# Nanobody substitutions against a bacterial IclR-ED domain

The target is a bacterial IclR-ED domain-containing protein.

Target sequence: MALYSRVGSVFPYLHAVSVGKVYLSLMSEEKRHQVIQKIGLPAITKYTITDPETLEAELMQTKTCCFGFEDQELREGVRRIADPIFNFSGKHVGCIGMSASIFNFDLKDKKKYGEMVANAARKTSADMGYQSNNGPA

Starting nanobody, numbered sequentially rather than by an antibody scheme: QVQLAESGGGLVQPGGSLRLSCSASGGIDGIDIMGWYRQAPGKQRELVASIPLIGIPTTNYADSVKGRFTISRDNVEKRVYLEMNNLKPEDTAVYYCNALKNLEDYWGQGTQVTVSS

Backbone model:
């Protein structure tokens, strides 16, 4: 697993990377639309989400499930998961992520790996003094 | 803090050309994308063109300027240019340089472009 403390490490393709989807899902709707207008939704692979309505639905899933997921959207053959980390004041300060080849990450295991990364992110946030809501572990 | 300086504005006849330049200084490491916005009197500021400074340089243009304006970059100097060709009276506006760093916008003071016959 890797720590991502700065958005610049995944810019400019926020829509195509798991960490970027976490950042986009946590923005206000107004800020998100401004950022998307500036960067666009370029197709990087044939799997990249390039339709704004499809992306919005994906970001609602990201917010609801508490992890970002990318299925070959930046690089063919690679899947990634990311979860936000928060500090003691409740501010989003980065992400914990994992990447794997599609040979080591079967889609049927998405929820299992998502929960594993979410648990690591919660532990990191707790170490930073974050008092999480009462959501499931 | 990022500071942006624009130059190259002025008065030009319709069909003419101008080249705007913007340089960034102060805290320039970590700028992700730069671009140009414009604001005509009584109108909202609108995106003209943008170019990433990292990754693949996927440019974006407003539909009203496609084929006439070209954005380019110098990543070493953190400088962007806007080549404006076939200018029209409706291109008259104050043009602002913009930089996005860690999802925070930074703005220049603006440079006036006036297209008048």
């Amino acid at each position: 697993m890797a720590l991502y403390s700065r958005v610049g490490s995944v810019f400019p393709y926020l829509h195509a990377v798991s960490v970027g989807k976490v950042y986009l899902s946590l923005m206000s709707e107004e800020k998100r639309h401004q950022v998307i207008q500036k960067i666009g939704l370029p197709a990087i692979t044939k799997y990249t989400i390039t339709d704004p309505e499809t992306l919005e639905a994906e970001l609602m899933q990201t917010k609801t499930c508490c992890f970002g997921f990318e299925d070959q959207e930046l690089r063919e053959g690679v899947r990634r998961i990311a979860d936000p980390i928060f500090n003691f004041s409740g501010k989003h300060v980065g992400c914990i992520g994992m990447s794997a080849s599609i040979f080591n990450f079967d889609l049927k295991d998405k929820k299992k790996y998502g929960e594993m990364v979410a648990n690591a992110a919660r532990k990191t946030s707790a170490d930073m003094g974050y008092q999480s809501n009462n959501g499931p572990a | 803090q990022v500071q942006l300086a624009e130059s190259g504005g002025g008065l030009v006849q319709p069909g003419g050309s101008l080249r705007l330049s913007c340089s960034a200084s102060g805290g320039i490491d970590g700028i992700d994308i730069m671009g140009w916005y414009r604001q005509a009197p009584g109108k909202q500021r609108e995106l003209v063109a943008s170019i990433p400074l990292i990754g693949i340089p996927t440019t974006n243009y407003a539909d009203s300027v496609k084929g006439r304006f070209t954005i380019s970059r110098d990543n070493v100097e953190k400088r962007v240019y806007l080549e404006m060709n076939n200018l029209k009276p409706e291109d008259t506006a104050v043009y602002y340089c913009n930089a996005l760093k860690n999802l925070e916008d930074y703005w220049g003071q603006g440079t006036q472009v006036t297209v008048s016959s």

All structures and binding effects described here came from computation, not from measurement.

## Mutant 1

With isoleucine 56 changed to leucine, leucine 100 to glutamine and aspartate 105 to glutamate, the binder was predicted to bind much worse than its parent sequence, the starting nanobody. No reliable complex emerged. Ile56 in CDR2 had only grazed the target's Tyr13, whereas in CDR3 Leu100 had packed against the target's Phe11 and Lys38, and Asp105 had formed salt bridges with its Lys31 and Lys38. The CDR3 substitutions seemed the likelier culprits, but their effects could not be separated.

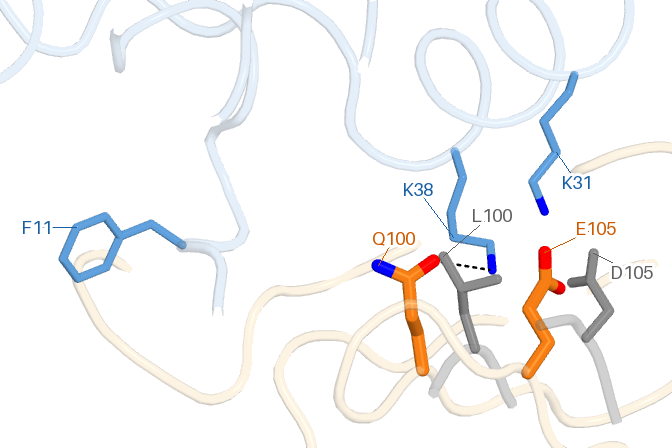
Aspartate 105 to glutamate and leucine 100 to glutamine, with old side chains gray, new ones orange, and the target's Phe11, Lys31 and Lys38 blue. Throughout, dashed lines are the polar contacts of just the one model drawn; the text follows the consensus of the predictions, so the two can differ.

## Mutant 2

The leucine 100 to isoleucine mutant looked like a large step backward in predicted binding, and could not be placed with confidence. Isoleucine is just as hydrophobic but branches nearer the backbone, which may have spoiled the fit against the target's Phe11 and Lys38.

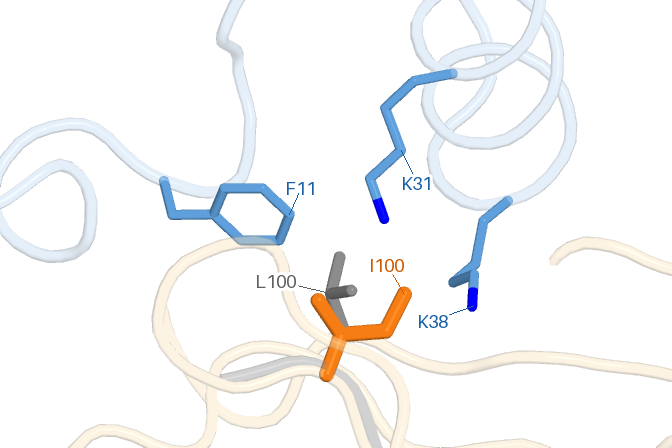
Leucine 100 to isoleucine, overlaid on the parent's pose near the target's Phe11, Lys31 and Lys38.

## Mutant 3

Carrying proline 52 to aspartate, asparagine 102 to lysine and aspartate 105 to threonine, the binder was severely impaired in modelled binding. Its position on the target became uncertain. Pro52 in CDR2 had rested on the target's Pro12, and Asn102 in CDR3 had brushed its Val7. Putting a charge at a nonpolar contact could have hurt, as could removing the carboxylate at 105.

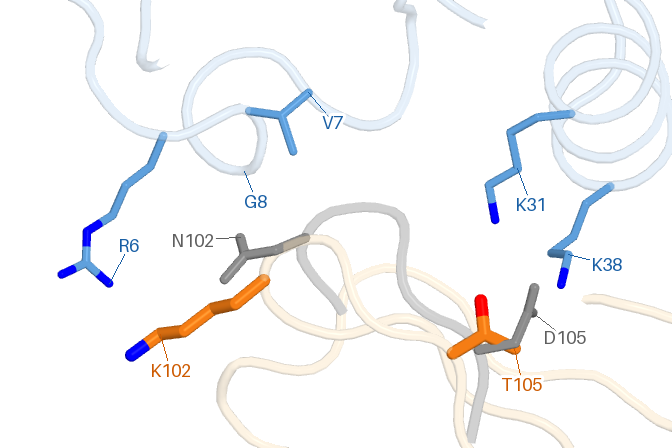
Aspartate 105 to threonine and asparagine 102 to lysine, overlaid on the parent's pose beside the target's Val7, Lys31 and Lys38.

## Mutant 4

With leucine 103 changed to tryptophan, the binder ranked far below the parent sequence in predicted binding. Leu103 in CDR3 had nestled among the target's Val7, Tyr23 and Met27, while its backbone hydrogen-bonded to the target's Lys31. The mutant gave no dependable pose, perhaps because an indole was too large for this hydrophobic patch.

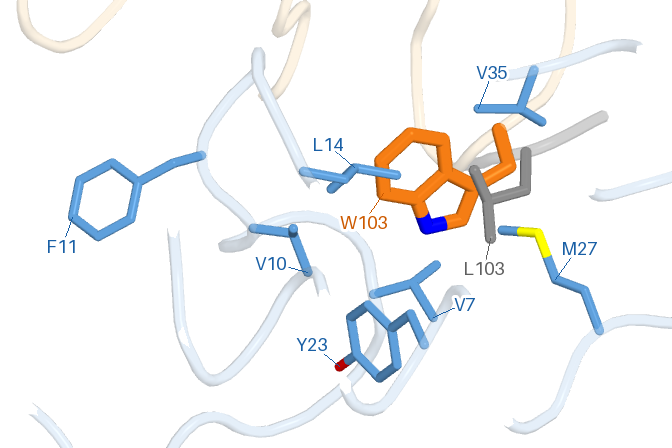
Leucine 103 to tryptophan among target residues including Val7, Tyr23 and Met27.

## Mutant 5

Once isoleucine 33 became alanine, the binder was expected to bind much more weakly, and its docking was unresolved. Ile33 in CDR1 had lain against the target's Phe11, Lys38 and Ile39. A lone methyl group probably could not fill that space.

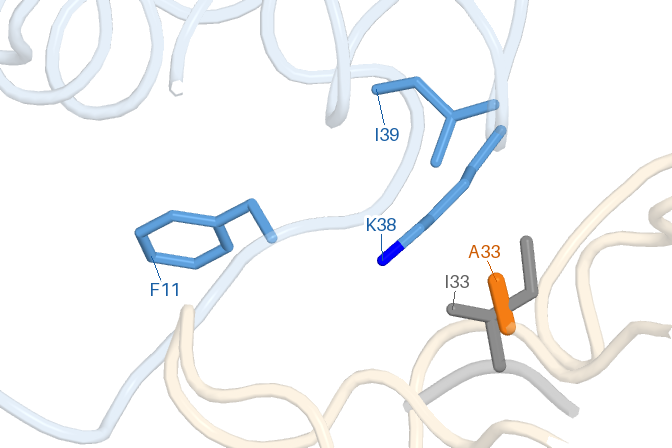
Isoleucine 33 to alanine beside the target's Phe11, Lys38 and Ile39.

## Mutant 6

The mutant combining aspartate 32 to isoleucine, isoleucine 54 to valine and leucine 103 to glutamine looked like a major setback in the prediction. Asp32 in CDR1 and Ile54 in CDR2 had both touched the target's Phe11, and no trustworthy complex showed what replaced those contacts. A polar amide in Leu103's hydrophobic seat was a reasonable suspect, though it was not tested alone.

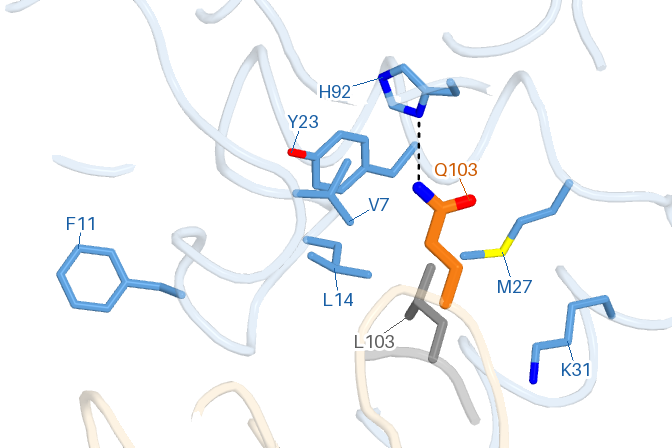
Leucine 103 to glutamine, with target residues including Val7, Leu14, Tyr23 and Met27.

## Mutant 7

Carrying aspartate 32 to serine, the binder showed improved predicted binding, and this became the parent sequence. Where Asp32 had leaned on the target's Phe11, Ser32 met its Val10 and Pro12. A small neutral residue plausibly suited that nonpolar stretch better than a carboxylate, which is costly to strip of water.

The binder's other contacts shifted too. Pro52 and Thr58 gained packing against the target's Tyr13, with Thr58 also hydrogen-bonding to it, while Ile54 left the target's Phe11 and Leu100 drew away from its Lys38.

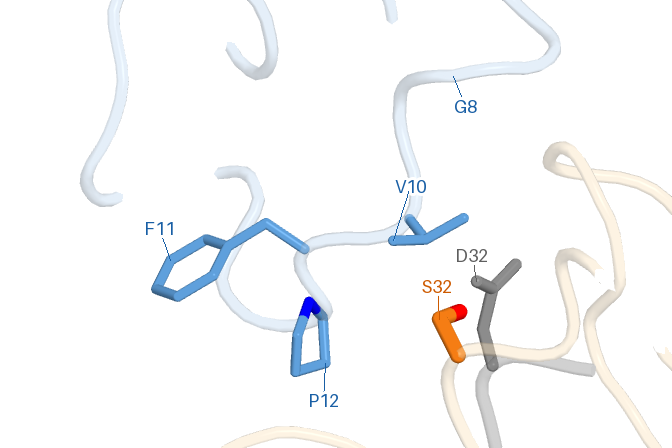
Aspartate 32 to serine beside the target's Gly8, Val10, Phe11 and Pro12.

## Mutant 8

With proline 52 changed to tryptophan, the binder was computed to rank below the Ser32 parent sequence. Trp52 kept proline's contacts with the target's Pro12 and Tyr13 and reached its Ile39, and the binder's Ile54 picked up Pro12. However, Ser32 lost that same target proline, and Thr58 lost both its packing and its hydrogen bond with the target's Tyr13. In this background, the ring seemed to cost its neighbours more than it contributed.

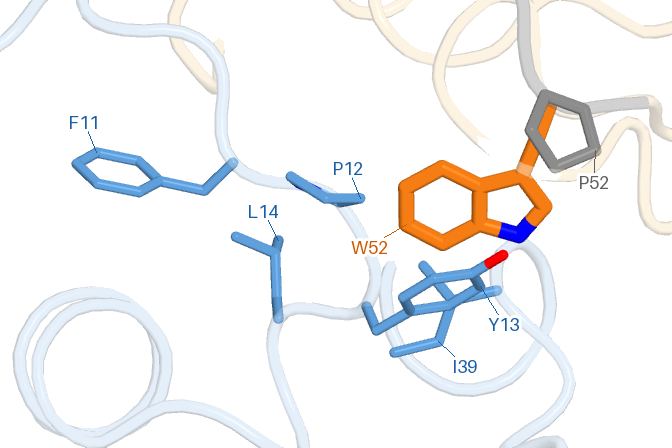
Proline 52 to tryptophan near the target's Pro12, Tyr13 and Ile39.

## Mutant 9

With leucine 103 replaced by isoleucine, the binder was predicted to bind less well. Both residues packed against the target's Tyr23 and Met27 and made the backbone hydrogen bond to its Lys31, but isoleucine touched the target's Val7 in place of Leu14. Since tryptophan had also fared poorly, the patch appeared to select for leucine's shape as well as its hydrophobicity.

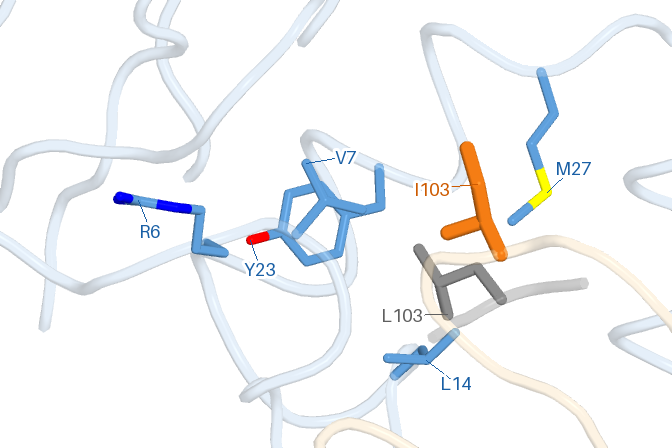
Leucine 103 to isoleucine among the target's Val7, Leu14, Tyr23 and Met27.

## Mutant 10

The serine 32 to phenylalanine mutant looked like a long step backward in modelled binding. Phe32 still touched the target's Pro12 but no longer its Val10, and the binder's Pro52 came off the target's Tyr13. The ring may have propped the surfaces apart, although these modest changes hardly explained so large a drop.

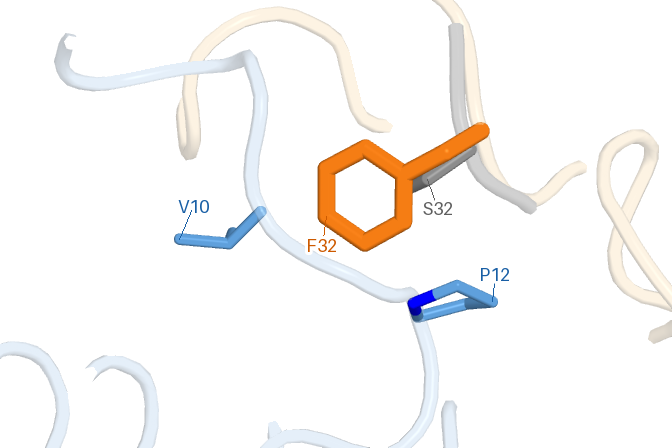
Serine 32 to phenylalanine next to the target's Val10 and Pro12.

## Mutant 11

Carrying aspartate 105 to serine, the binder was badly impaired in predicted binding and had no convincing pose. Here position 105 was changed alone. A short, neutral hydroxyl cannot form salt bridges with the target's Lys31 and Lys38, so their loss was the natural explanation.

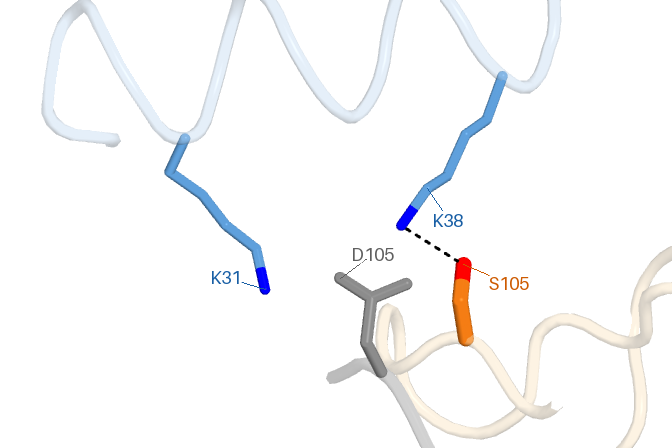
Aspartate 105 to serine opposite the target's Lys31 and Lys38.

## Mutant 12

With isoleucine 54 changed to lysine, the binder ranked above the parent sequence in computed binding and took its place, now carrying Ser32 and Lys54. Both side chains packed against the target's Val10, so the contacts did not explain the gain. Lysine can lay its methylenes on a nonpolar surface while leaving its charge in water, which may be why it could stand in for isoleucine.

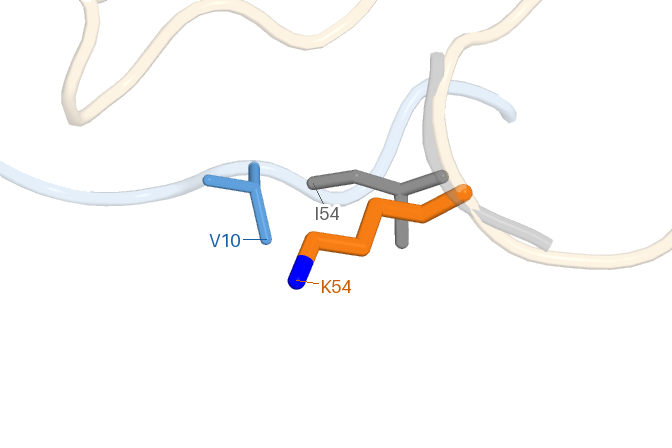
Isoleucine 54 to lysine alongside the target's Val10.

## Mutant 13

With proline 52 changed to tryptophan, this time alongside Lys54, the binder was expected to bind about as well as the parent sequence, which was retained. Trp52 kept the target's Pro12 and Tyr13, added its Ile39 and Pro42, and hydrogen-bonded to the Ile39 backbone. The binder's Ile33 gained the target's Pro12 and Ile39, and framework Asn60 moved its hydrogen bond from the backbone of the target's Gln37 to that of Ile39.

Against this, Ser32 lost the target's Val10 and Thr58 lost its hydrogen bond to the target's Tyr13. Gains and losses apparently cancelled, and the contrast with mutant 8 suggested that tryptophan's value depended on its neighbours.

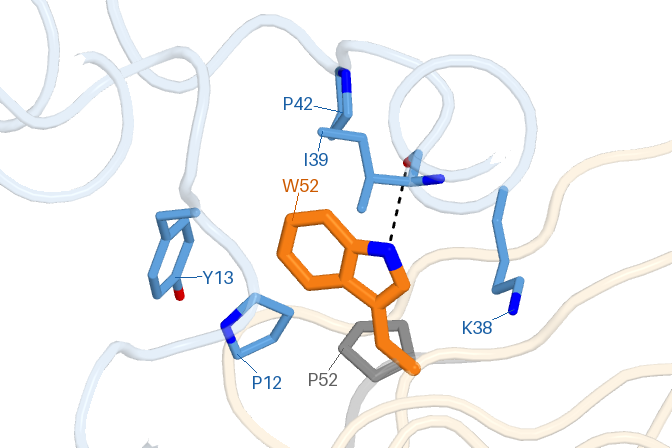
Proline 52 to tryptophan among the target's Pro12, Tyr13, Lys38, Ile39 and Pro42.

## Mutant 14

The aspartate 105 to glycine mutant looked like a heavy loss in predicted binding, with no well-defined complex. Glycine left no side chain to pair with the target's Lys31 and Lys38, and may also have loosened CDR3.

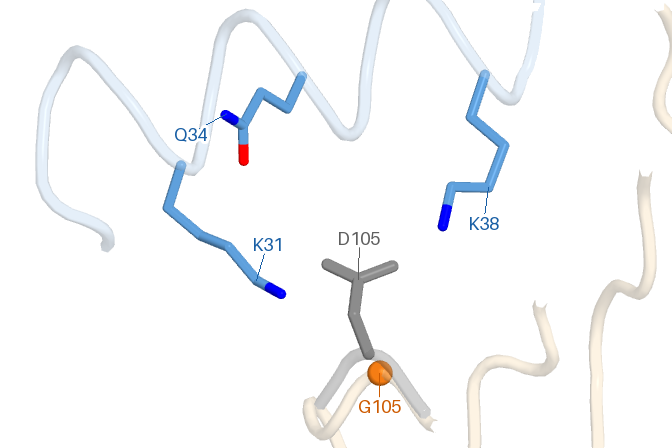
Aspartate 105 to glycine, overlaid on the parent's pose near the target's Lys31, Gln34 and Lys38.

## Mutant 15

Carrying serine 32 to isoleucine, the binder was weaker in the prediction. Ile32 kept the target's Pro12 but traded its Val10 for Gly8. The binder's Ile33 and Leu100 gained the target's Ile39 and Val35, respectively, while Pro52, Asn102 and Leu103 lost packing on its Tyr13, Val7 and Arg6. As with phenylalanine, extra bulk here seemed to unsettle contacts well beyond CDR1.

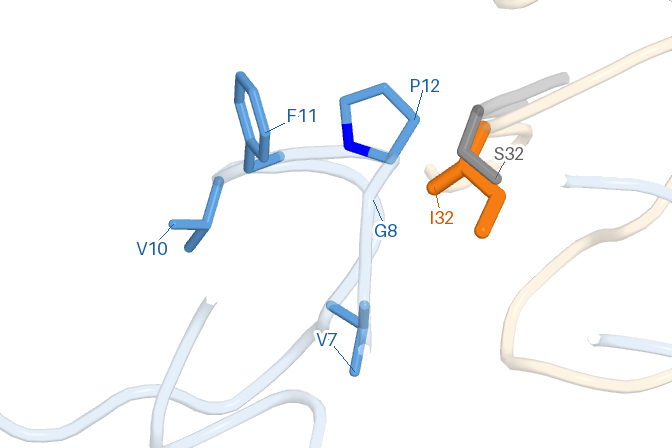
Serine 32 to isoleucine near the target's Gly8, Val10 and Pro12.

## Mutant 16

With aspartate 105 changed to glutamine, the binder ranked far beneath the parent sequence in modelled binding and could not be reliably positioned. An amide can accept hydrogen bonds from the target's Lys31 and Lys38 but cannot balance their charge. Together with serine and glycine, this argued for a negative charge at 105. The glutamate of mutant 1 came with other substitutions, so whether a longer acid would serve remained open.

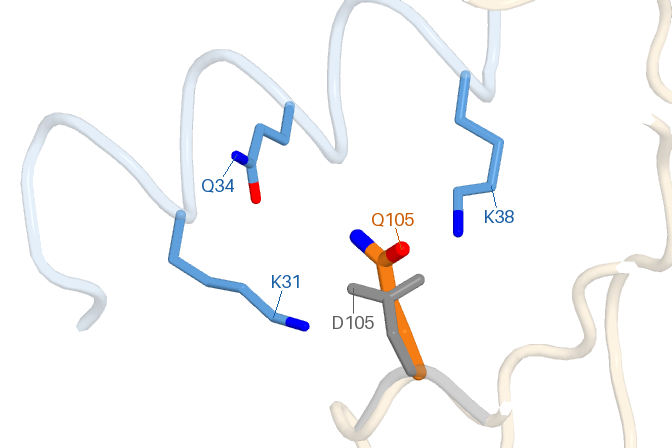
Aspartate 105 to glutamine, overlaid on the parent's pose facing the target's Lys31, Gln34 and Lys38.

## Mutant 17

With threonine 58 replaced by alanine, the binder was predicted to bind much as before, and the parent sequence was kept. Thr58 in CDR2 had packed against the target's Tyr13 and Pro42 and hydrogen-bonded to the tyrosine. Ala58 preserved the packing and bonded to Tyr13 through its own backbone, so the hydroxyl appeared dispensable.

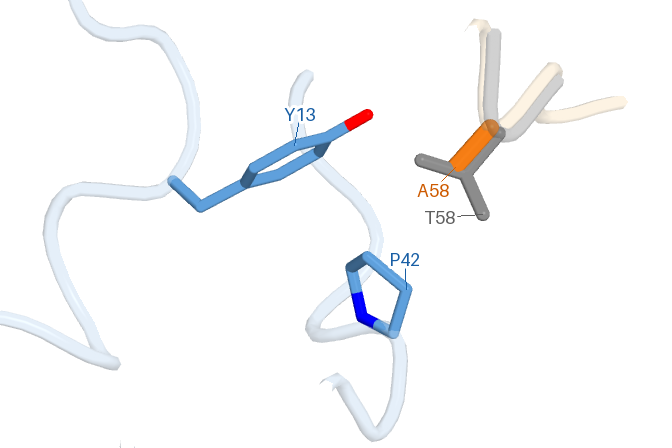
Threonine 58 to alanine beside the target's Tyr13 and Pro42.

## Mutant 18

The mutant combining proline 52 to tryptophan, leucine 100 to methionine and asparagine 102 to glutamate looked like an improvement in predicted binding, and all three substitutions were kept. Trp52 again spanned the target's Pro12, Tyr13, Ile39 and Pro42 and bonded to the Ile39 backbone. Leu100 had by now only skimmed the target's Lys31, Val35 and Lys38, whereas Met100 packed against its Phe11 and Lys38, perhaps helped by a flexible, unbranched chain. Glu102 merely rested on the target's Gly8, giving up asparagine's packing on Val7 and hydrogen bonds with Arg6 and Gly8.

Elsewhere, the binder's Ser32 and Ile33 gained the target's Phe11, and Ile33 also its Pro12. Ser32 let go of the target's Val10, while Thr58 and Asn60 lost hydrogen bonds to its Tyr13 and Gln37, respectively. Tryptophan alone had been neutral in this parent, so the gain presumably needed one or both CDR3 substitutions, but neither was isolated.

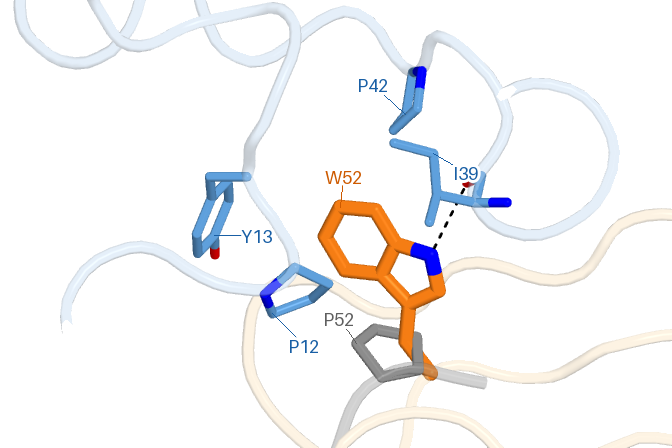
Proline 52 to tryptophan against the target's Pro12, Tyr13, Ile39 and Pro42.

## What the target wants from a binder

Mutant 18 was the best design overall, with a confidently modelled interface and predicted binding far better than the starting nanobody's. It carried Ser32, Trp52, Lys54, Met100 and Glu102.

Final sequence: QVQLAESGGGLVQPGGSLRLSCSASGGIDGISIMGWYRQAPGKQRELVASIWLKGIPTTNYADSVKGRFTISRDNVEKRVYLEMNNLKPEDTAVYYCNAMKELEDYWGQGTQVTVSS

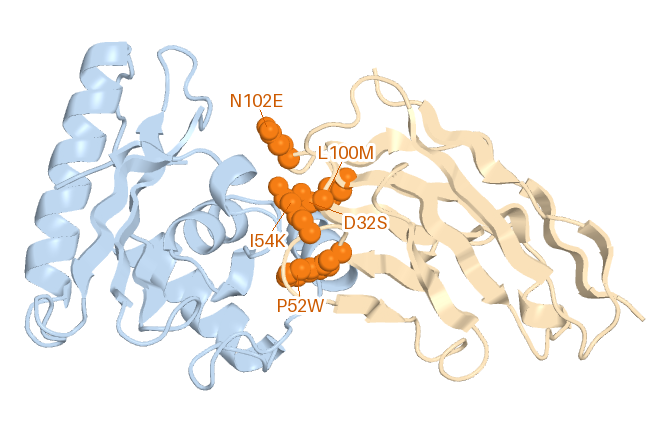
The whole final complex, with the target pale blue, the binder pale orange, and side chains that differ from the start as orange spheres.

The predictions favored a charged anchor beside closely fitted hydrophobic contacts. The binder's Asp105 paired with the target's Lys31 and Lys38, and the binder's Tyr37, Ser50, Asn60 and Asn98 also engaged that Lys38, though they were never varied. Leucine was preferred at binder position 103, against the target's Val7, Phe11, Tyr23, Met27 and Val35. Ile33 and an unbranched Met100 supplied nonpolar packing on the target's Phe11 and Lys38, although methionine succeeded only in combination.

Along the target's loop from Phe11 to Tyr13, the models favored a small neutral residue at binder position 32 and lysine at 54. Tryptophan at 52 bridged that loop to the target's Ile39 and Pro42, but belonged to a better design only alongside the CDR3 substitutions. Position 58 tolerated alanine. The substitutions to avoid, on these predictions, were those that neutralized 105, added bulk at 32, trimmed 33 to alanine, enlarged 103, or put isoleucine's early branch at 100 or 103.